The target was the iron donor protein CyaY from Buchnera aphidicola.

Target sequence: MQMDNNQYHQLVDHVMLQIQNYLDFYINSHEIDCEIKYNMLIIEFKNKNQIIINKQEFLQEIWMATKDTGYHFQYKNQNWICKRTDINFWTIISQCCFLECNVPFYFNQKK

Starting nanobody, numbered sequentially like the target: QVQLVESGGGLVQPGRSLRLSCAASGYSISDLIMAWYRQAPGKQRELVASISSGGRTDYADSVKGRFTISRDNGKNTVYLQMNSLKPEDTAVYYCNVLFEDYWGQGTQVTVSS

The predicted pose of the binder on its target:
């Protein structure tokens, strides 16, 4: 464990706000709803499929659920990294959104 | 450590075919969307083809009907079959996880008389 609970929540809140801020610009073109509730961010697409992102404070992880599968991310070297695939969070969420909307998403603005 | 190794490039005459391979190690690609990109000298890297975990494919207009992306999850490998090659296809070809920002060395394809 590399951080206390306050640091954990600050990091994950930043991730969730970054997603919400990005999707607010995207909402009109793709009818995507995004709502943050305490420990959870819910993305709902036009087809009613959802991506649900949960805080897991005890494990200090981010959990993401899609219609097809779930992903667990741990914080390593200043990045959230998927435990199963070793791929970073931003790549995974971009792929999941691409599958629902068939357009690229650039949450981290580095691309 | 995640590694993707491209191979199968070479020098070929216009109209001929090549098959590129991309072997992944250190992780399974079976749940990921995989892609081939290419970069010609002085140009930006462009997406050529992608393949989802379920096998759905997409192609750049410039290669539709000539290139075929495929995957073999049992071998943890992605392929690009390139038919009817043109000089305009000359580039370094890279495979990657779609939207990922690390790049290997790629494999050079040169189409020339």
């Amino acid at each position: 464990m590399q951080m206390d609970n306050n640091q954990y929540h600050q990091l994950v809140d930043h991730v969730m706000l970054q997603i919400q801020n990005y999707l607010d610009f995207y909402i009109n073109s793709h009818e995507i709803d995004c709502e943050i509730k305490y420990n959870m961010l819910i993305i709902e697409f036009k087809n009613k499929n959802q991506i649900i992102i949960n805080k897991q404070e005890f494990l200090q992880e981010i959990w993401m659920a899609t219609k097809d599968t779930g992903y667990h991310f741990q914080y390593k070297n200043q990045n959230w990294i998927c435990k199963r695939t070793d791929i970073n969070f931003w790549t995974i969420i971009s792929q999941c959104c691409f599958l629902e909307c068939n357009v690229p998403f650039y949450f981290n603005q580095k691309k | 450590q995640v590694q993707l190794v491209e191979s199968g490039g070479g020098l070929v005459q216009p109209g001929r075919s090549l098959r590129l391979s991309c072997a992944a190690s250190g992780y399974s690609i079976s749940d990921l969307i995989m892609a081939w990109y290419r970069q010609a000298p002085g140009k930006q890297r462009e997406l050529v083809a992608s393949i989802s975990s379920g096998g759905r494919t997409d192609y750049a207009d410039s290669v539709k009907g000539r290139f075929t992306i495929s995957r073999d999850n049992g071998k943890n490998t992605v392929y690009l079959q390139m038919n009817s090659l043109k000089p305009e296809d000359t580039a370094v070809y890279y495979c990657n996880v779609l939207f990922e920002d690390y790049w290997g060395q790629g494999t050079q394809v040169t189409v020339s008389s």

Nothing was measured in a laboratory: every structure and outcome here is a computed prediction.

In the first trial, with p.Ile33Leu + p.Leu98Phe in place, the binder appeared in the prediction to fall far behind the starting design. Ile33 in CDR1 and Leu98 in CDR3 had each made a backbone hydrogen bond to the target's helical Gln95 and rested against its Phe98. The variant could not be placed reliably, so the start remained the current lead.

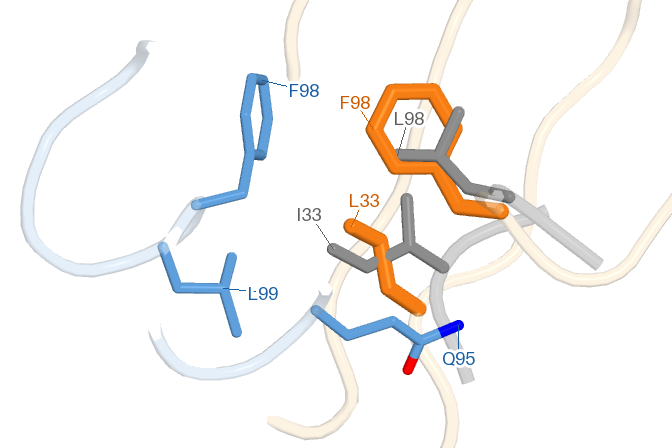
The site of p.Ile33Leu + p.Leu98Phe, with old side chains in gray, new ones in orange, and target Gln95, Phe98 and Leu99 in blue. Here and below, any dashes link polar atoms that lie close in one sampled model; some don't hold up in repeat predictions, and the text doesn't count them.

In trial 2, the p.Asp31Gln + p.Val97Asp variant was expected to bind much less tightly than the current lead. Asp31 in CDR1 had formed a salt bridge with target Arg84, while Val97 in CDR3 only grazed target Ile87, Thr91 and Gln95. No dependable pose emerged. A charge in that sheltered spot may have been costly, though neither substitution was isolated.

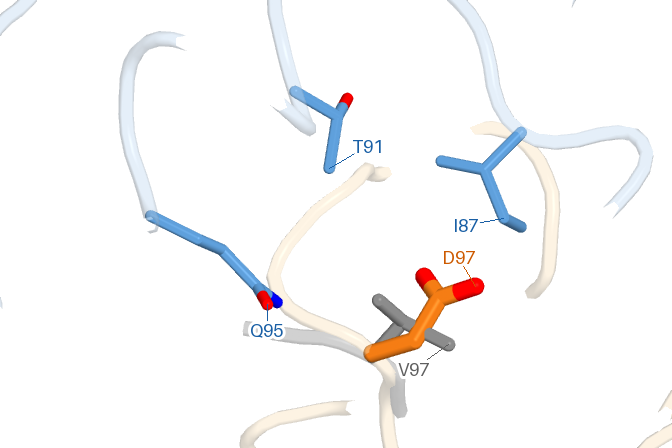
The p.Val97Asp substitution, laid onto the earlier pose, beside target Ile87, Thr91 and Gln95.

Should p.Phe99Tyr be made, the prediction for trial 3 ran, recognition of the target would deteriorate. The binder's Phe99, in CDR3, had nestled among target Ser94, Gln95, Phe98 and Pro104. With tyrosine the placement became uncertain, which suggested that this niche had neither room nor a partner for an added hydroxyl.

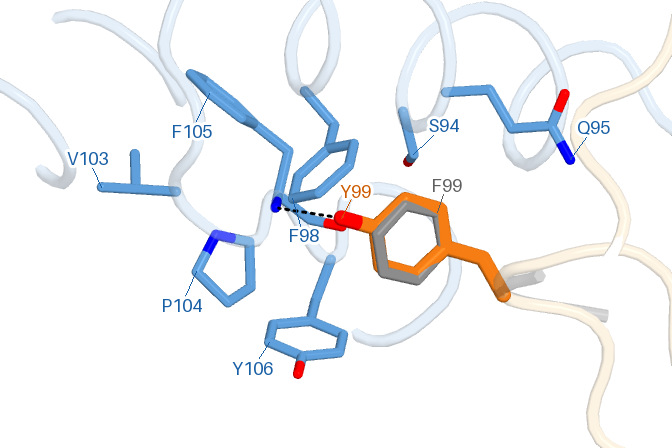
The p.Phe99Tyr substitution among target Ser94, Gln95, Phe98, Pro104 and Tyr106.

In trial 4, the model said that p.Asp31Val strengthened the interface. The salt bridge to target Arg84 gave way to nonpolar contact with the same residue, and the binder's Tyr27 gained contact with target Asp86. An exposed salt bridge can be worth little in water, and valine may have profited more from arginine's hydrocarbon stem. This variant became the current lead.

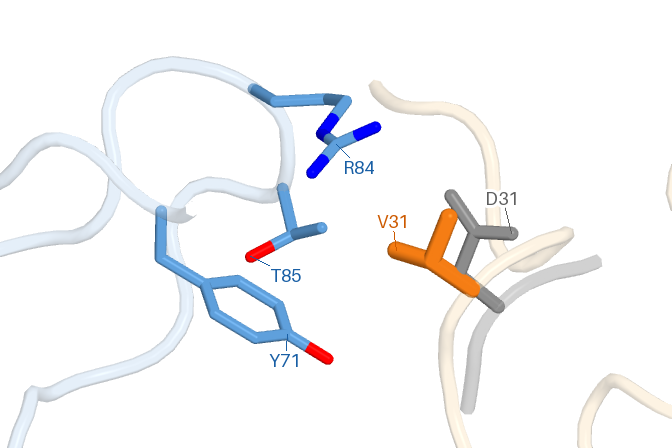
The p.Asp31Val substitution near target Tyr71, Arg84 and Thr85.

With p.Ile33Val + p.Val97Ser in place, the binder of trial 5 was predicted to underperform the current lead badly. Ile33 had lain against target Gln95 and Leu99, and Val97 now touched target Ile87. Both replacements removed nonpolar surface, a possible reason why no convincing complex was found.

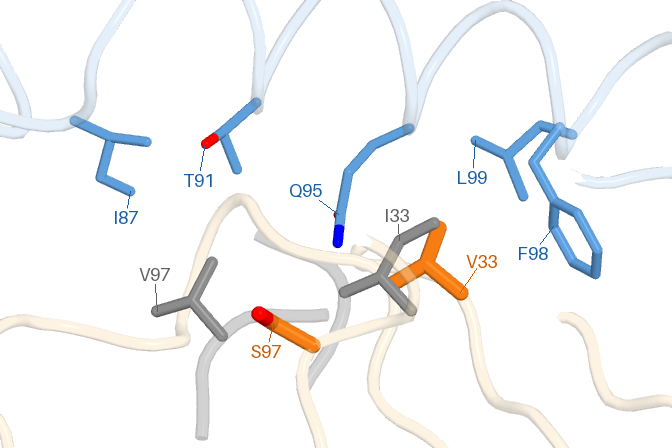
The p.Ile33Val + p.Val97Ser pair facing target Ile87, Gln95 and Leu99.

The p.Asp58Lys variant of trial 6 was expected to bind far more weakly than the current lead. Asp58 in CDR2 had made no lasting contact, whereas lysine reached target Phe98 and Leu99 and hydrogen-bonded to Asn102 and the Leu99 backbone. The binder's Val31 also met target Tyr71, while its Gln1 lost a backbone hydrogen bond to target Asp86. These mostly favorable changes did not explain the drop.

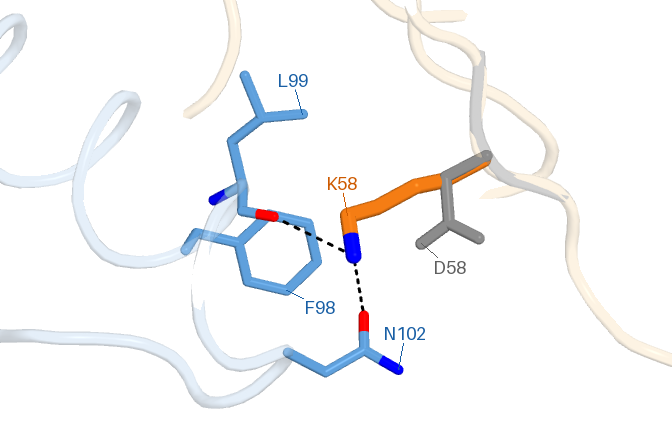
The p.Asp58Lys substitution, with the old binder laid onto the new pose, near target Phe98, Leu99 and Asn102.

Trial 7 forecast that, should p.Leu32Phe + p.Leu98Gly be made, recognition would deteriorate sharply. Leu32 in CDR1 had sat against target Thr85 and Ile87, and the binder's Leu98 against target Phe98. The pose became unreliable. The larger ring may have crowded the first site, or glycine may have emptied the second and loosened CDR3.

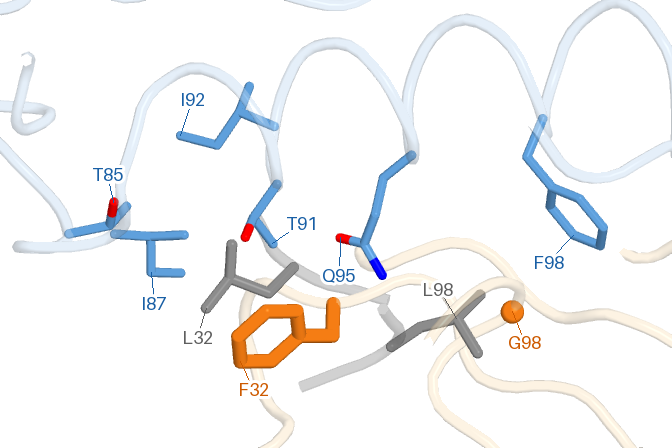
The p.Leu32Phe + p.Leu98Gly pair with target Thr85, Ile87, Gln95 and Phe98.

In trial 8, the model said that p.Leu32Asn + p.Ile33His greatly weakened the interface. These CDR1 neighbors had covered target Thr85, Ile87, Gln95 and Leu99, and the variant found no settled position. Polar groups probably made poor partners for the isoleucine and leucine in that patch.

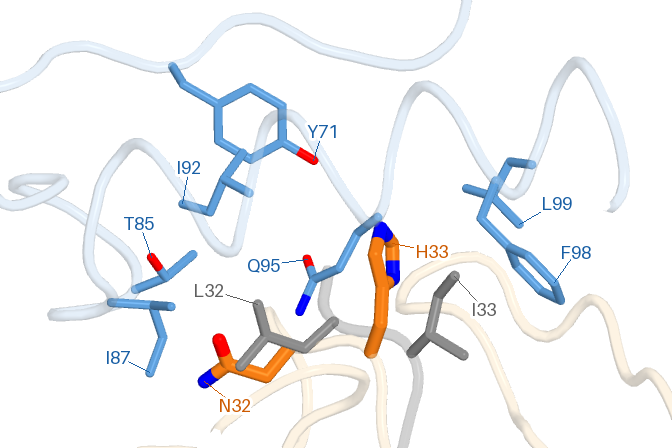
The p.Leu32Asn + p.Ile33His pair opposite target Thr85, Ile87, Gln95 and Leu99.

With only p.Leu98Val in place, the modelled binder of trial 9 appeared much poorer than the current lead. Leucine had touched target Phe98 while its backbone bonded to target Gln95; valine gave no trustworthy pose. Since the variants carrying phenylalanine or glycine here had also fared badly, leucine's particular length and shape seemed to matter.

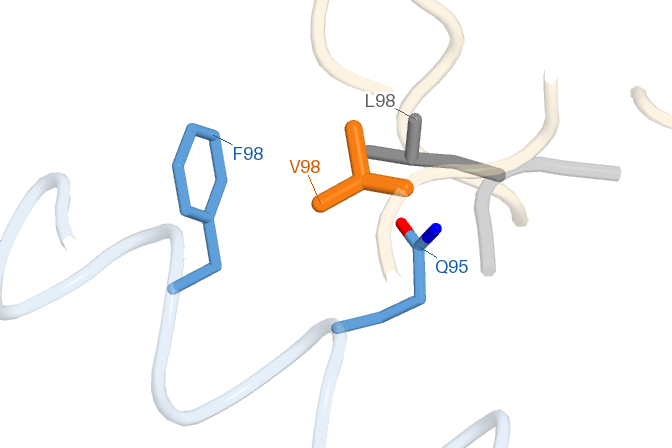
The p.Leu98Val substitution beside target Gln95 and Phe98.

In trial 10, the p.Gly54Ser + p.Asp101Glu variant was expected to bind less tightly than the current lead. Neither position 54 in CDR2 nor 101 in CDR3 held the target steadily, before or after. The binder's Tyr27 gained contact with target Arg84 and its Glu100 stopped resting on target Thr91, so any cause was probably indirect.

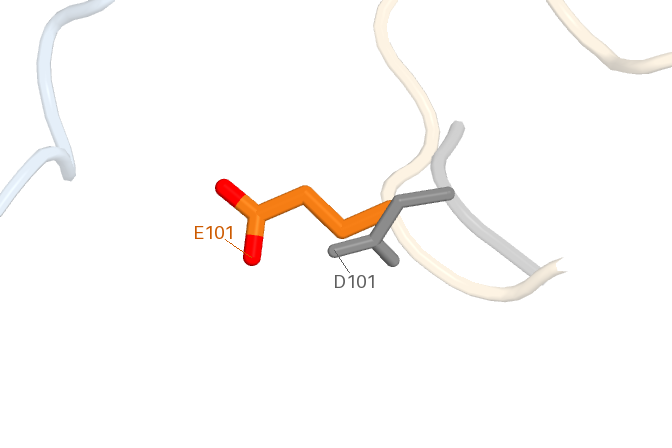
The p.Asp101Glu substitution, with no target residue close enough to be drawn.

Should p.Ile33Met + p.Asp58Lys be made, trial 11 predicted, recognition would improve. Met33 kept the backbone bond to target Gln95 and added Phe98 to its contacts with Gln95 and Leu99, while Lys58 lay along target Phe98 and Leu99. The pose shifted, bringing the binder's Ser52 onto target Leu99 and its Val31 against target Tyr71, with a backbone hydrogen bond.

Only methionine separated this variant from trial 6, so its flexible, unbranched chain may have let the binder accommodate the lysine. Methionine was never tried without that partner. Both were carried forward in the current lead.

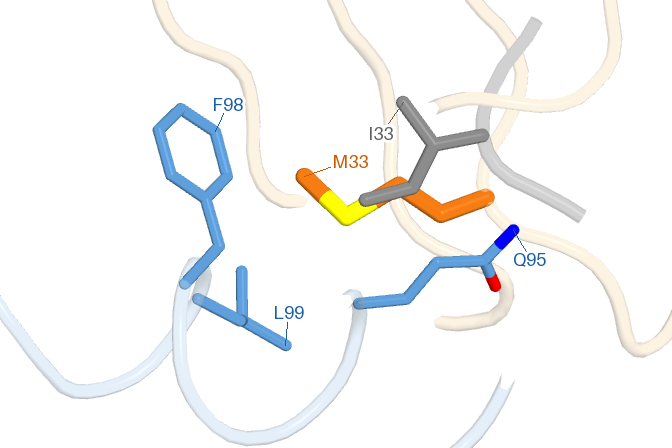
The p.Ile33Met substitution against target Gln95, Phe98 and Leu99.

In trial 12, the model said that p.Arg56Ser + p.Asp101Glu weakened the interface. Arg56 in CDR2 had formed salt bridges with target Asp68 and Glu100 and leaned on target Leu99. Serine scarcely reached that leucine, and the binder's Met33 and Lys58 lost it too. Losing arginine was a plausible cause, but position 101 also gave up a contact with target Lys111.

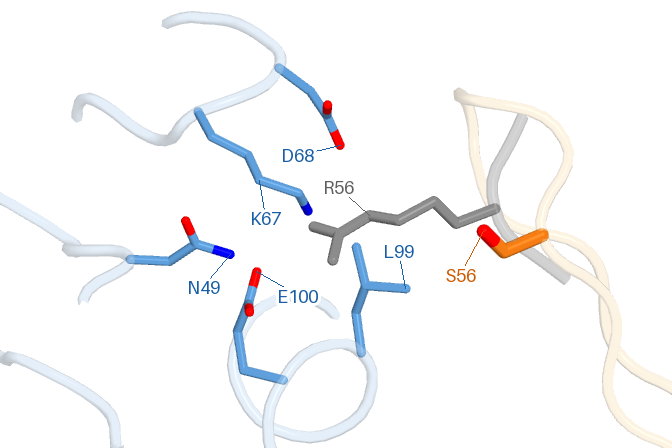
The p.Arg56Ser substitution near target Asp68, Leu99 and Glu100.

With p.Met33Leu in place, the binder of trial 13 was computed to fall well short of the current lead. Leucine preserved the backbone bond to target Gln95 and the contacts with Gln95 and Leu99, but missed Phe98. Hydrophobicity alone was evidently insufficient, and methionine's reach may have been what counted in this pose.

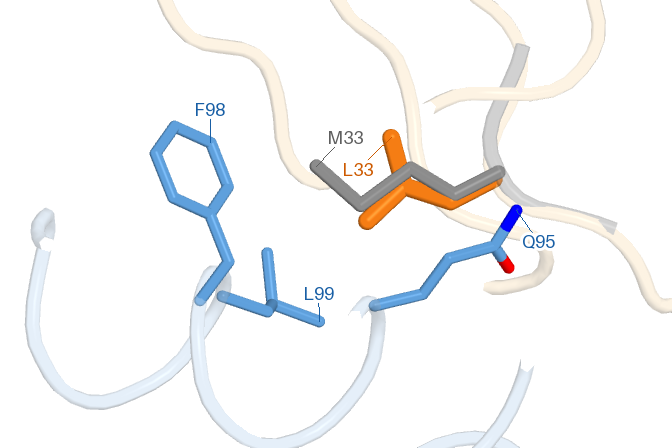
The p.Met33Leu substitution facing target Gln95, Phe98 and Leu99.

The p.Val31Phe + p.Lys58Asn variant of trial 14 was expected to bind much less tightly than the current lead. Phe31 touched target Arg84 in place of Tyr71, and the shorter Asn58 touched target Asn102 in place of Phe98 and Leu99. Either the added bulk or the lost nonpolar stem of lysine could have been responsible.

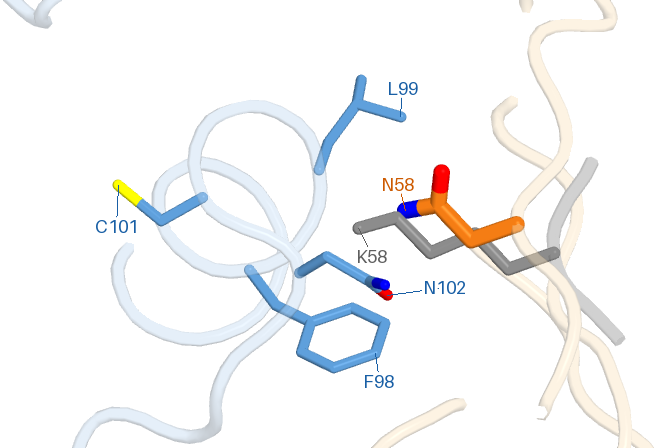
The p.Lys58Asn substitution beside target Phe98, Leu99 and Asn102.

Should p.Val97Asn be made, the forecast for trial 15 went, recognition would deteriorate severely. Valine had only brushed target Ile87 and Gln95, and asparagine gained a hydrogen bond to Gln95. Yet the binder's Val31 moved from target Tyr71 to Thr85, which its Tyr27 stopped resting on. Together with the aspartate and serine variants, this suggested that a nonpolar residue at 97 supported the neighboring loops.

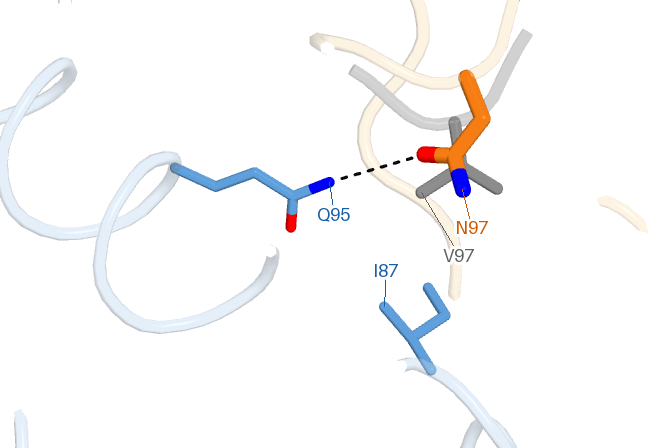
The p.Val97Asn substitution near target Ile87 and Gln95.

In trial 16, the model said that p.Met33Pro + p.Ser52Thr weakened the interface drastically. Met33 and Ser52, the latter in CDR2, had both touched target Leu99, and the variant could not be positioned with any certainty. Proline lacks methionine's reach and constrains the backbone, while threonine adds a branch; their effects were not separated.

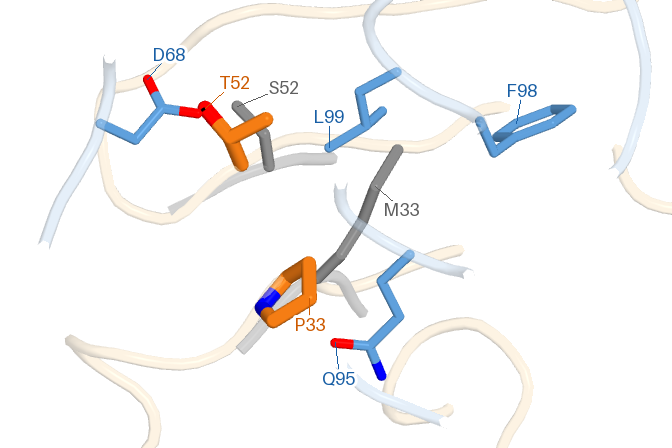
The p.Met33Pro + p.Ser52Thr pair with target Asp68, Gln95, Phe98 and Leu99.

With p.Tyr27Arg + p.Gly54Glu in place, the binder of trial 17 was predicted to outbind the current lead. Arg27 in CDR1 kept tyrosine's hydrogen bond to the backbone of target Thr85, without resting on that residue. Glu54 pressed against target Asp68 despite their like charges. The binder's Val31 traded target Tyr71 for Thr85, and its Met33 lost the backbone bond to target Gln95. These contacts offered no clear reason for the gain, and both substitutions passed into the current lead.

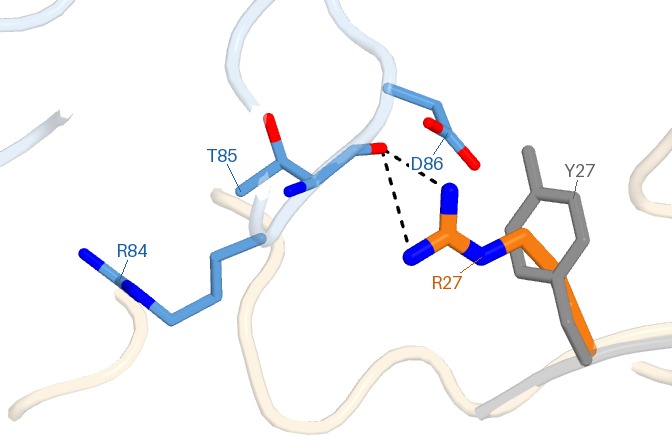
The p.Tyr27Arg substitution, with the old binder laid onto the new pose, near target Arg84, Thr85 and Asp86.

In trial 18, the p.Arg27Tyr + p.Val31Ile variant was expected to bind far less tightly than the current lead. Tyr27 touched target Thr85 and Asp86 but lacked arginine's hydrogen bond. Ile31 added target Tyr71 to valine's contacts with Arg84 and Thr85. The binder's Met33 regained target Phe98 and the Gln95 bond, while its Lys58 exchanged a hydrogen bond to the target's Phe98 backbone for one to Asn102. Again, richer contacts did not account for the result.

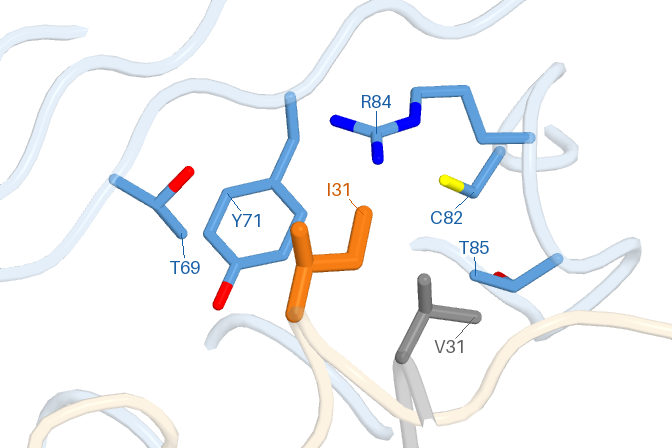
The p.Val31Ile substitution among target Tyr71, Arg84 and Thr85.

The best design overall was that of trial 17, carrying p.Tyr27Arg + p.Asp31Val + p.Ile33Met + p.Gly54Glu + p.Asp58Lys. It was predicted to bind far better than the start, with a confidently modelled interface.

Final sequence: QVQLVESGGGLVQPGRSLRLSCAASGRSISVLMMAWYRQAPGKQRELVASISSEGRTKYADSVKGRFTISRDNGKNTVYLQMNSLKPEDTAVYYCNVLFEDYWGQGTQVTVSS

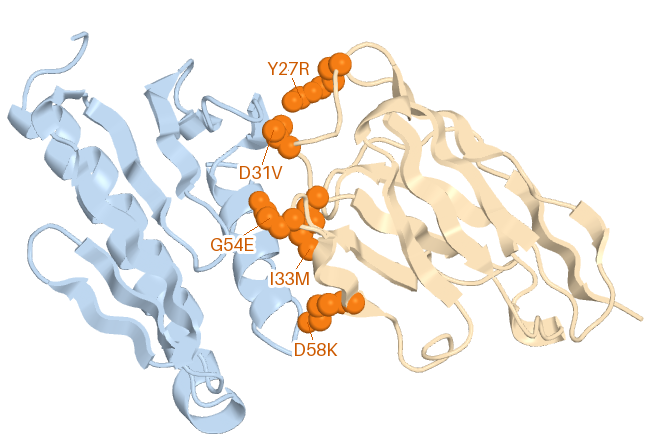
The final complex, with the target pale blue, the binder pale orange, and side chains that differ from the start as orange spheres.

What the predictions favored was closely fitted nonpolar cover for the target helix bearing Gln95, Phe98 and Leu99. The binder supplied it through flexible Met33, framework Leu47, Leu98 with its backbone bond to target Gln95, and Phe99 without a hydroxyl. Binder Glu100 added a hydrogen bond to target Thr91.

On one flank, they favored compact Val31 and aliphatic Leu32 against target Arg84, Thr85 and Ile87, backed by nonpolar Val97. On the other, they favored positively charged Arg56 for target Asp68 and Glu100, and, with Met33 present, the long Lys58, which bonded to the backbone of target Phe98 and Cys101. The binder's Arg27 and Glu54 were supported only as a pair.

The predictions argued against polar residues at binder position 97, reshaping Leu98, and leucine at 33. Less directly, they discouraged larger side chains at 31, polar ones at 32 and 33, and shortening Arg56. Above all, they favored a well-matched shape over simply adding contacts or hydrogen bonds.